# Minibinder design against an Anatilimnocola carboxypeptidase regulatory-like domain

The target was a carboxypeptidase regulatory-like domain-containing protein from Anatilimnocola, possibly just one domain of it.

Target sequence: MHRSIHSGRLGWFALACISGLAGCSSDVHPVEGLVVWKDNQQPASELAGSLIQFELPDLDMSSRGQIKADGSFQLTTHQQNDGAPLGEHIVLIIEVGRQSINGGSQLAPGKIDTRYASPRTTDLKVTVTPGKNQPQLEVERFKL

Starting design, a 94-residue minibinder: MEIYLQPLSDDRFKLIIFSPDETLSMVEVTLTLEELLSFGDMSYEEIVEFLKEKGVDISEYAENGDGENGAVYDKENNRLALRIDGKVSSTYVQ

Folding the sequences together gives this model.
């Protein structure tokens, strides 16, 4: 049976499959973290709605999420909750806006130390490794 | 939509406008303190046009555009607050 068939059909089929599998997002790894208060180790639920952002210092690339009511967060880089690229990230926390008390001239004080809001002042770092990452971030409260 | 102010320096702030839909889409623009404070004298449509000139289109993030706008700088506490279409953010000036 010398016509029992060449692999030409398999090669053509495999090319089409490879094209479909050459998709994307293999450069990121899941990040599902928790923010806690340093003073009591409790989840920072007061920060619900605040933006958390991971940045690689050497790249113009960031991964973002919102802190949930239980203090947890998940990061998005390319598509929802896909995580962050490998490496050592600086971590920023930008507090969500709050209503002014009675619409007066004074603003309600922030809840978190202000140093976490700027790449120039944050001391938070997380190293993202292959697989699922579950960092716990300890943060300090706002100080007058 | 949600808005955030990220201090970058004493006169540079990143305004971040976040849509919490499934894509978690976000737009951002760096503005001066003077530019942010000018929003207090603008309508929502004027703010949208100002941001478009900076390359940022926020029109699809606001539902109706009839919320309050405002900006205040509290010199005593070194604090900046911004309101766009009823959404509030504040930060401390470095």
């Amino acid at each position: 049976m010398h016509r029992s068939i060449h692999s030409g059909r398999l090669g053509w089929f495999a090319l089409a499959c490879i094209s479909g599998l050459a998709g994307c997002s293999s450069d990121v790894h899941p990040v599902e973290g928790l923010v806690v208060w340093k003073d009591n180790q409790q989840p920072a639920s007061e920060l619900a709605g605040s933006l958390i952002q991971f940045e690689l210092p050497d790249l113009d690339m960031s991964s973002r999420g919102q802190i949930k009511a239980d203090g947890s967060f998940q990061l998005t880089t390319h598509q929802q909750n896909d995580g962050a690229p490998l490496g050592e990230h600086i971590v920023l926390i930008i507090e969500v806006g709050r209503q002014s008390i009675n619409g007066g001239s004074q603003l309600a004080p922030g809840k978190i130390d202000t140093r976490y809001a700027s790449p120039r002042t944050t001391d938070l770092k997380v190293t993202v490794t292959p697989g699922k990452n579950q960092p716990q971030l300890e943060v300090e409260r706002f100080k007058l | 939509m949600e808005i955030y102010l990220q201090p970058l320096s004493d006169d540079r702030f990143k305004l971040i406008i976040f849509s919490p839909d499934e894509t978690l889409s976000m737009v951002e623009v760096t503005l001066t303190l003077e530019e942010l404070l000018s929003f207090g004298d603008m309508s929502y449509e004027e703010i949208v046009e100002f941001l478009k000139e900076k390359g940022v289109d926020i029109s699809e993030y606001a539902e109706n555009g009839d919320g309050e706008n405002g900006a205040v700088y509290d010199k005593e506490n070194n604090r900046l607050a911004l309101r766009i279409d009823g959404k509030v953010s504040s930060t401390y000036v470095q």

The target's site combined a strand surface, including L51, R64, Q66 and I94, with neighbouring loops bearing R98, L107 and P119 and helical residues T114 and A117. All structures and binding effects described here were computed, not measured in a laboratory.

Each variant was made from and compared with the reference, meaning the best design up to that point. All replacements were in the binder.

## 1. S89→D

S89→D was predicted to be very harmful. The binder's strand serine had only grazed target E95 and G97, and the variant could not be placed on the target with confidence. An added negative charge near E95 may have been repelled.

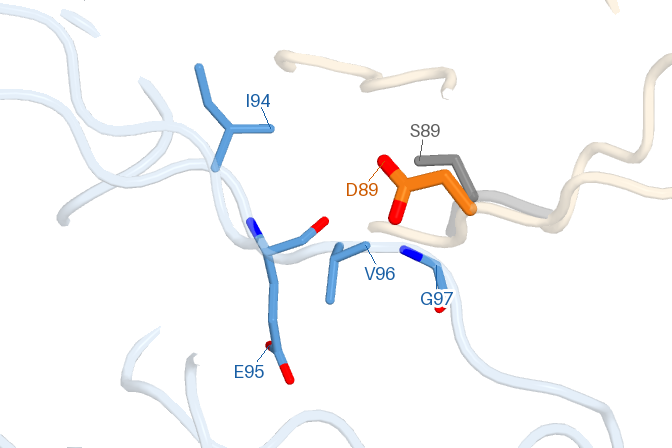
S89→D overlaid on the earlier pose near target E95 and G97, with the old side chain gray, the new one orange and target residues blue. Each close-up shows one of several predicted models, with close polar atoms joined by dashes; the text goes by what most predictions agree on, which may be fewer bonds.

## 2. E28→R + R79→Y

This pair brought a large predicted loss. Binder strand residue E28 had formed a salt bridge with target R64, while binder R79 had lain against target L107 and P109 and hydrogen-bonded to the A108 backbone. No reliable pose emerged. Arginine facing R64 would be expected to repel it, but either replacement could have been responsible.

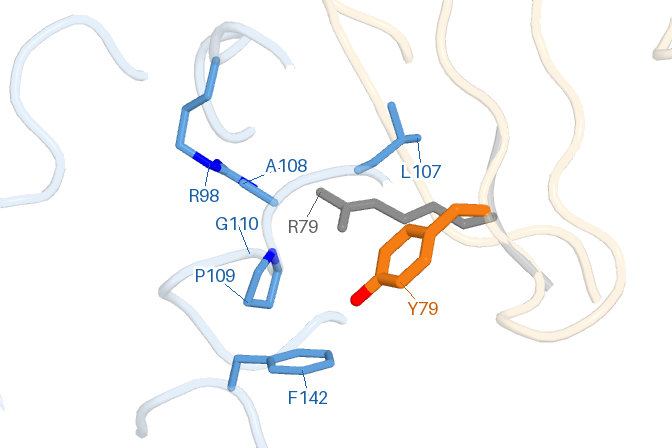
R79→Y overlaid on the earlier pose near target R98, L107, A108 and P109.

## 3. L5→Y

A large loss was predicted for L5→Y. The leucine, in the binder's first strand, had only brushed target I94, and the variant's pose was uncertain. So faint a contact did not explain the result, although the bulkier ring might have disturbed the binder's own packing.

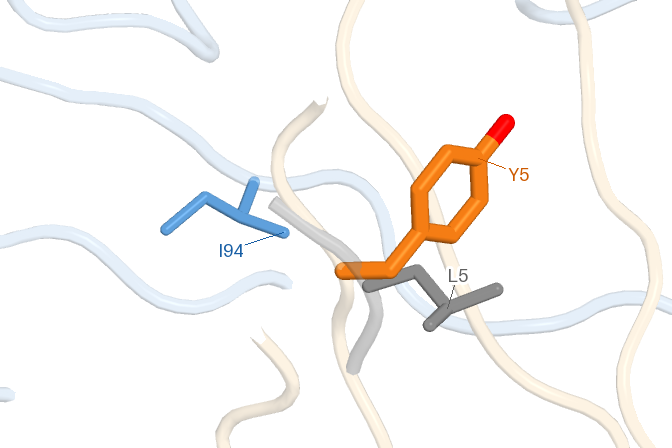
L5→Y overlaid on the earlier pose beside target I94.

## 4. R79→I

On its own, R79→I was predicted to be highly harmful, leaving no dependable pose. Isoleucine removed a positive charge near target R98, but its side chain could not hydrogen-bond to the target's A108 backbone. The arginine's reach and bonding apparently outweighed any repulsion.

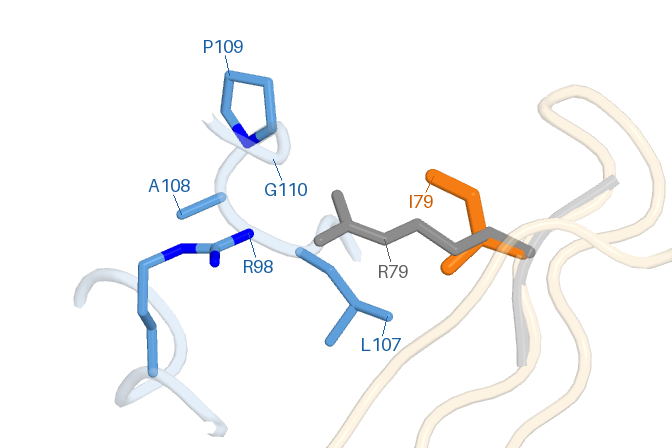
R79→I overlaid on the earlier pose near target R98, L107 and A108.

## 5. Y4→V

Y4→V was predicted to be harmless, though no improvement, so the reference stayed. The tyrosine, in the binder's first strand, had covered target S50, L51, I94 and V96 and hydrogen-bonded to Q66 and the G49 backbone. Valine reached only I94 and V96. Binder L24 newly settled against target R64, G65 and Q66, perhaps compensating.

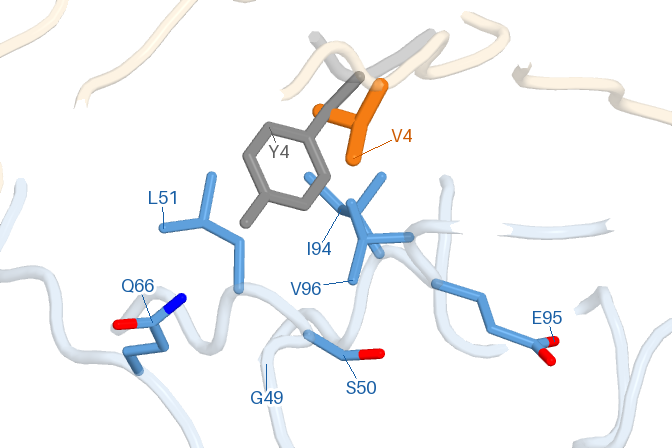
Y4→V with target G49, S50, L51, Q66, I94 and V96.

## 6. F18→M

F18→M gave a predicted gain and became the reference. In the binder's second strand, phenylalanine had rested against target Q66, whereas methionine reached L51 as well. A flexible nonpolar chain may have fitted this surface better than a rigid ring. The gain came despite binder M26 leaving target L51 and binder E28 losing its salt bridge to target R64.

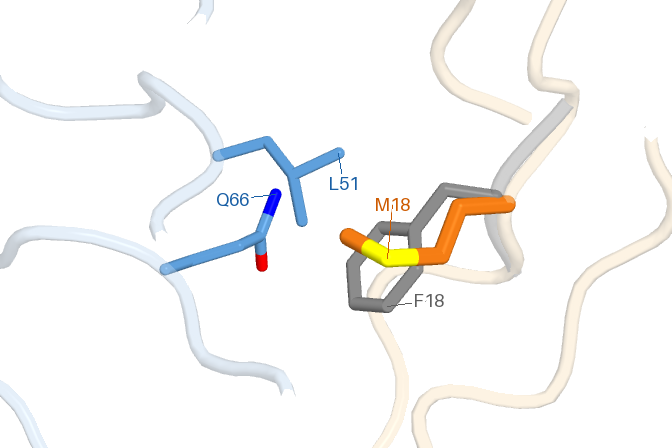
F18→M with target L51 and Q66.

## 7. A81→V + Y92→F

Together, these replacements were predicted to be very harmful. Both lay in binder strands, A81 against target L107 and Y92 against target T114 and F142. The variant had no trustworthy pose. Crowding by valine or loss of the tyrosine hydroxyl could have been the cause, but neither was tested alone.

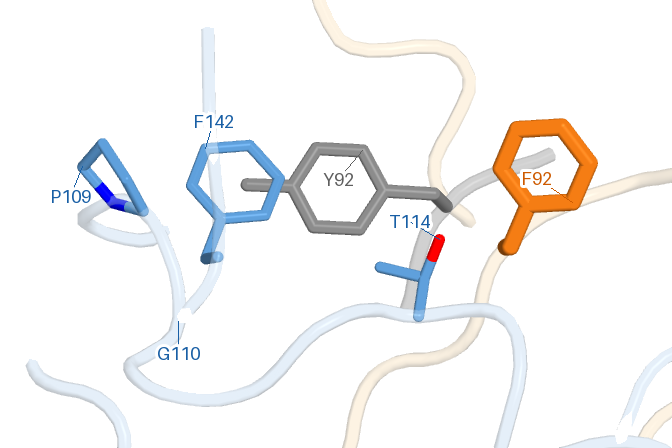
Y92→F with target P109, G110, T114 and F142.

## 8. Q6→E + E22→H

The prediction for this pair was a large loss, with no well-defined pose. Binder strand residue Q6 had touched target I94 and hydrogen-bonded to the A117 backbone, and binder loop residue E22 had leaned on target Q80. Glutamate lacks glutamine's hydrogen-bond donor and would put charge beside nonpolar I94, though the histidine may also have contributed.

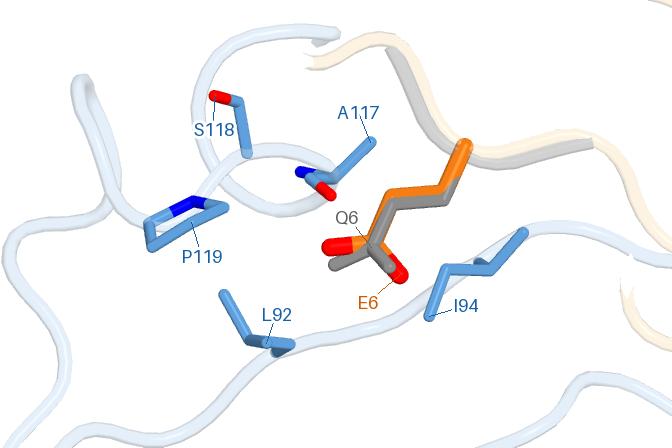
Q6→E overlaid on the earlier pose near target I94, A117 and S118.

## 9. E22→D

E22→D was predicted to be helpful and was carried forward. The shorter loop residue only skimmed target Q66 and Q80, where glutamate had rested against Q80. Elsewhere, binder E2 and T23 gained hydrogen bonds to target Q66 and T76, respectively, although binder K14 came near the like-charged target R64. The benefit probably came indirectly, through a resettled interface.

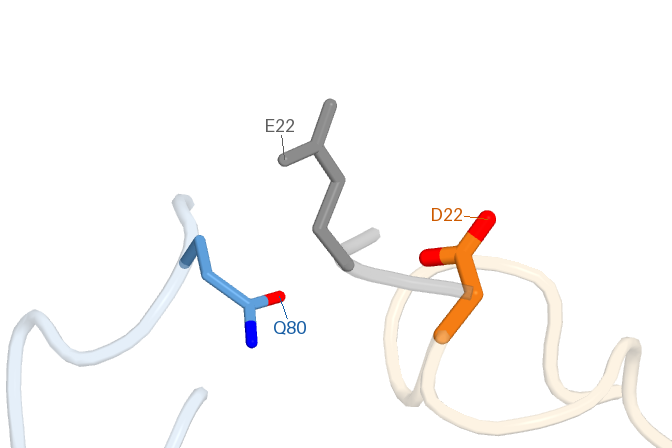
E22→D near target Q80, with the old binder overlaid on the new pose.

## 10. S9→D

S9→D produced a large predicted loss. Both serine and aspartate in this binder loop touched target R120, but the new charge formed no salt bridge. Binder P7 lost its backbone hydrogen bond to target S118, binder L8 left target P119, and the bond from binder E2 to target Q66 disappeared. Aspartate may have unsettled the loop.

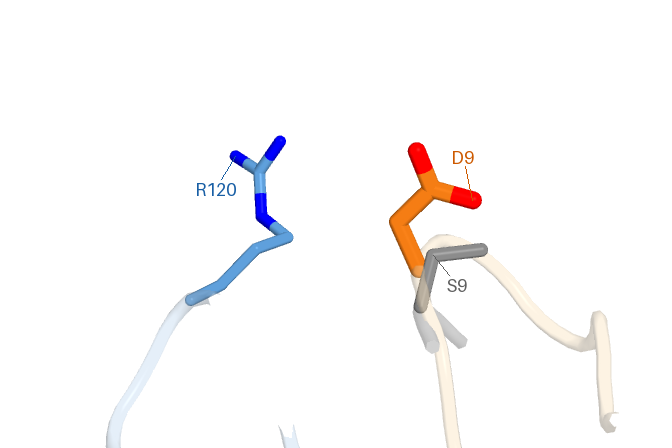
S9→D beside target R120.

## 11. L8→A

L8→A was predicted to be harmful. The binder's loop leucine had sat against target P119, while alanine merely grazed R120. Binder P7 again lost its bond to target S118, and new contacts with target L107 and P109 did not make up the difference. Leucine's nonpolar bulk seemed to hold this loop against the proline.

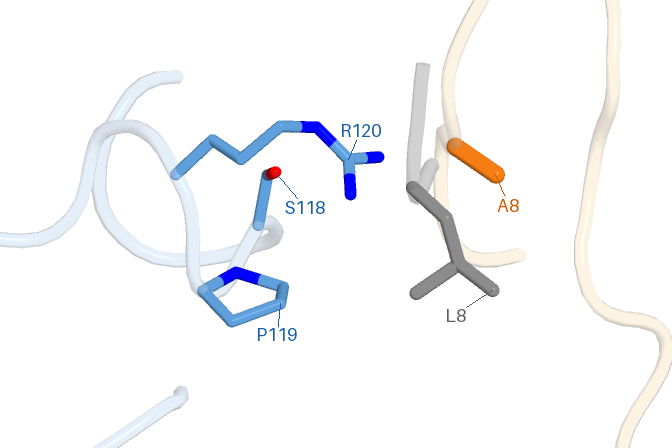
L8→A with target S118, P119 and R120.

## 12. E2→D

Shortening the binder's strand residue with E2→D led to a predicted loss. Glutamate had hydrogen-bonded to target Q66, which aspartate hardly reached. With the charge unchanged, length was the likely explanation.

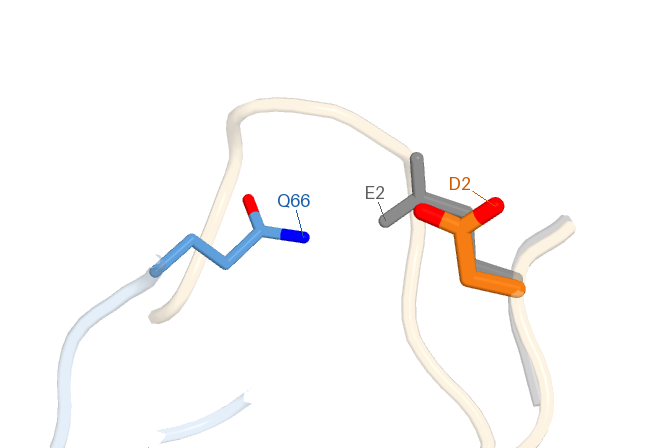
E2→D beside target Q66.

## 13. R79→S + L82→M

This combination was predicted to be harmful. Serine gave up the arginine's hydrogen bond to the target's A108 backbone and only brushed R98 and L107, although binder S90 gained a bond to the target's R98 backbone. Binder strand position 82 had no lasting target contact in either form. Position 79 was the likelier cause, but was not isolated.

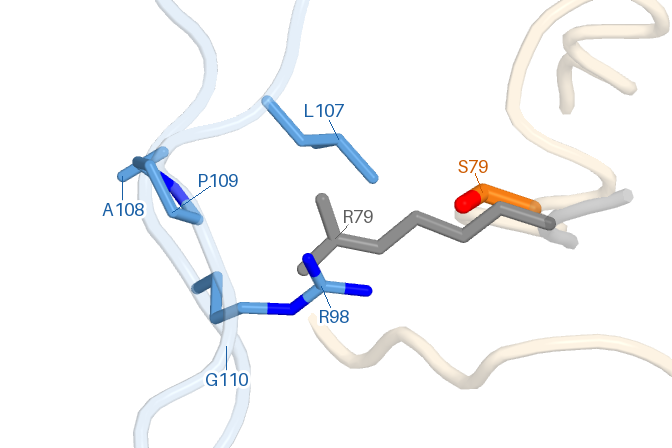
R79→S with target R98, L107 and A108.

## 14. V72→A

V72→A was predicted to be harmless and was not retained. Neither side chain at this binder strand position made steady contact with the target, consistent with the lack of change.

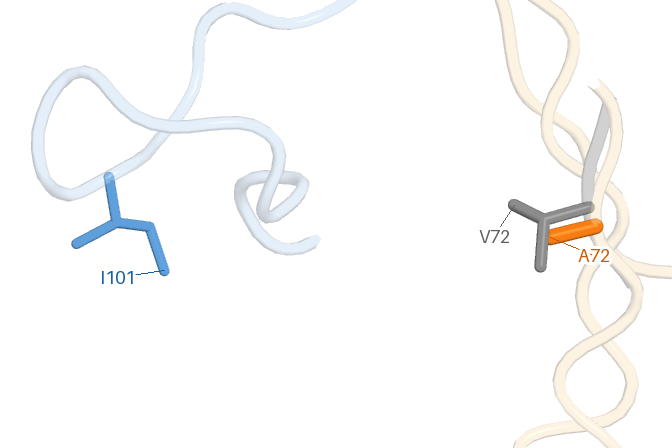
V72→A with target I101.

## 15. D22→N

D22→N brought neither a predicted gain nor a loss, and the reference kept aspartate. Both residues lightly touched target Q66 and Q80. Binder T23 traded its hydrogen bond to target T76 for contact with R64. The earlier gain at position 22 therefore seemed to reflect shorter length more than charge.

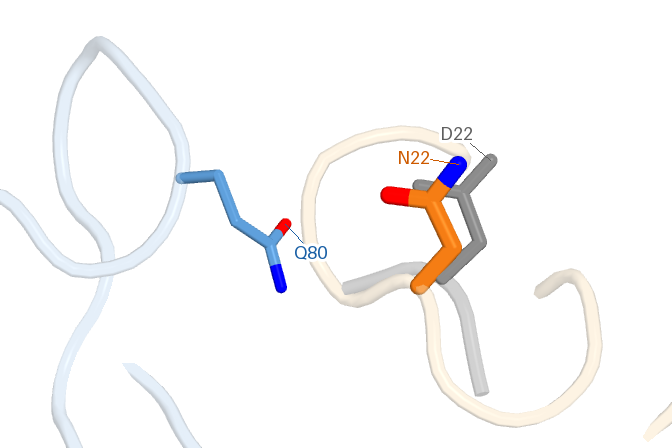
D22→N beside target Q80.

## 16. K14→I

A large predicted loss followed K14→I. The lysine, in the binder's second strand, had been close to the positive target R64. Isoleucine removed that apparent conflict, but the binder adopted a different pose, with I14 just touching target V96. The contacts did not explain the shift.

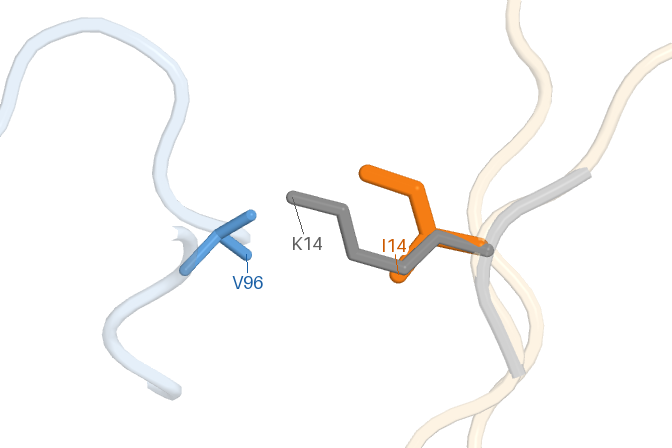
K14→I near target V96, with the old binder overlaid on the new pose.

## 17. M26→S + R79→E

These replacements were jointly predicted to be harmful. Binder loop residue 26 exchanged packing against target L51 and R64 for a hydrogen bond to R64. Binder E79 formed a salt bridge with target R98 but left L107 and A108. Hydrogen bonds to target Q66, T76 and A117 also vanished. The new polar pairings apparently did not repay those losses, and neither replacement could be blamed alone.

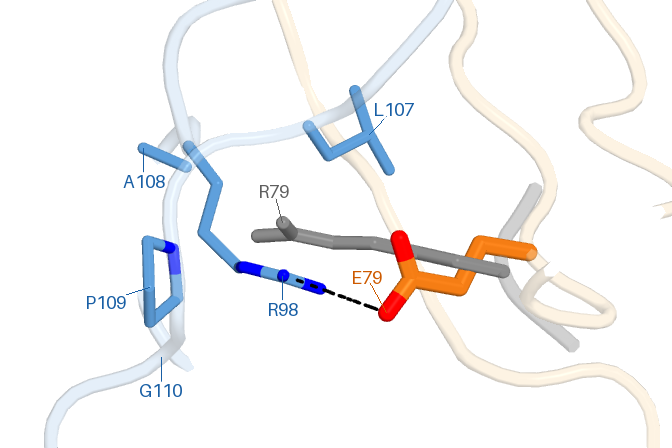
R79→E with target R98, L107 and A108.

## 18. L8→N

L8→N was predicted to be severely harmful. Asparagine lost the leucine's contact with target P119 and found no stable substitute. Binder E2, Q6 and P7 lost their hydrogen bonds to target Q66, A117 and S118, respectively. A polar side chain seemed even less suited to this spot than the small alanine.

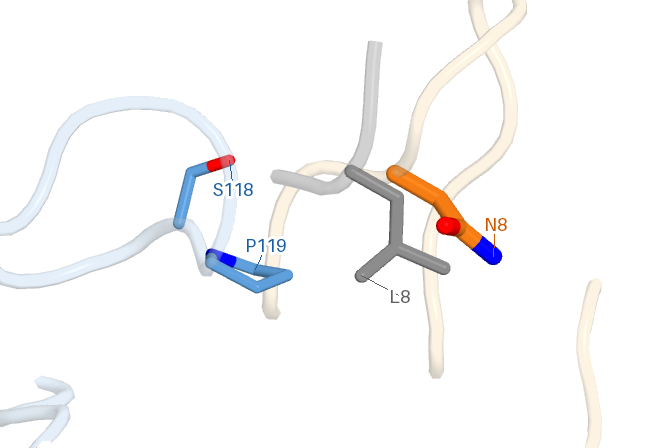
L8→N with target S118 and P119.

## 19. Y4→F + T23→V

This pair yielded a predicted gain and became the reference. Binder F4 kept the ring's contacts with target S50, L51, I94 and V96 but lacked tyrosine's hydrogen bonds. Binder loop residue V23 gave up threonine's bond to target T76 and nestled against R64, G65 and T76. Binder K14 was also no longer close to target R64. Both replacements removed a hydroxyl, suggesting that nonpolar fit sufficed here, although their contributions were not separated.

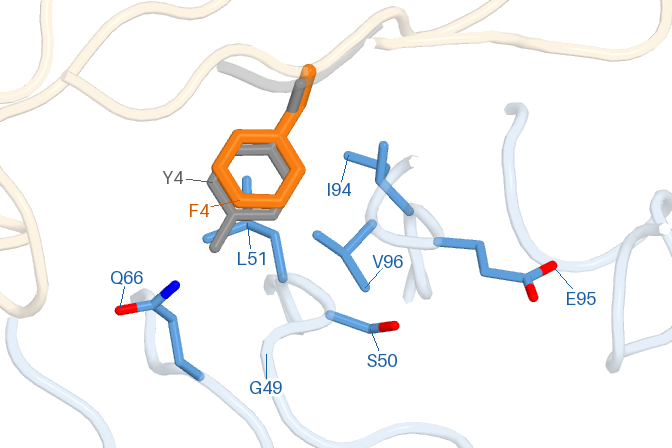
Y4→F with target G49, S50, L51, Q66, I94 and V96.

## What the target favored

The best design carried Y4→F + F18→M + E22→D + T23→V. It showed a large predicted gain over the start, with a confidently modelled interface.

Final design: MEIFLQPLSDDRFKLIIMSPDDVLSMVEVTLTLEELLSFGDMSYEEIVEFLKEKGVDISEYAENGDGENGAVYDKENNRLALRIDGKVSSTYVQ

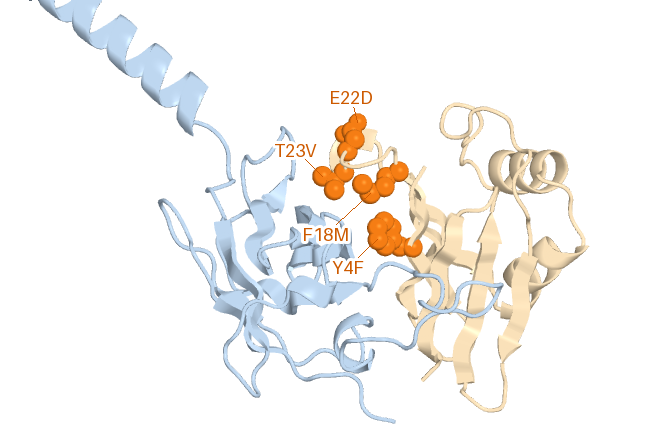
The final complex, with the target pale blue, the binder pale orange and side chains differing from the start as orange spheres.

On the target's strand surface around L51, I94 and V96, the predictions favored nonpolar cover, supplied by binder F4, I16 and M26. Position 4 also tolerated valine, so its tyrosine hydrogen bonds appeared dispensable. Near target Q66, they favored flexible methionine at binder position 18 and a glutamate long enough to hydrogen-bond at position 2. In the adjoining binder loop, short aspartate or asparagine suited position 22, and V23 and L24 lay against target T76. Binder E28 paired with target R64 in the final model.

At target A117 to P119, the predictions favored preserving the hydrogen bonds from binder Q6 and P7 and the nonpolar bulk of L8. At target L107 and A108, they favored arginine at binder position 79, as every variant replacing it lost ground. Binder V88 also touched target L107, while binder Y92 lay against target T114 and F142 and bonded to the G110 backbone.

The predictions argued against a small or polar residue at binder position 8, aspartate at 2, 9 or 89, tyrosine at 5 and isoleucine at 14 or 79. They also warned against judging by charge alone, since removing a like charge near target R64 or R98 did not help when the existing pose or contacts were lost with it.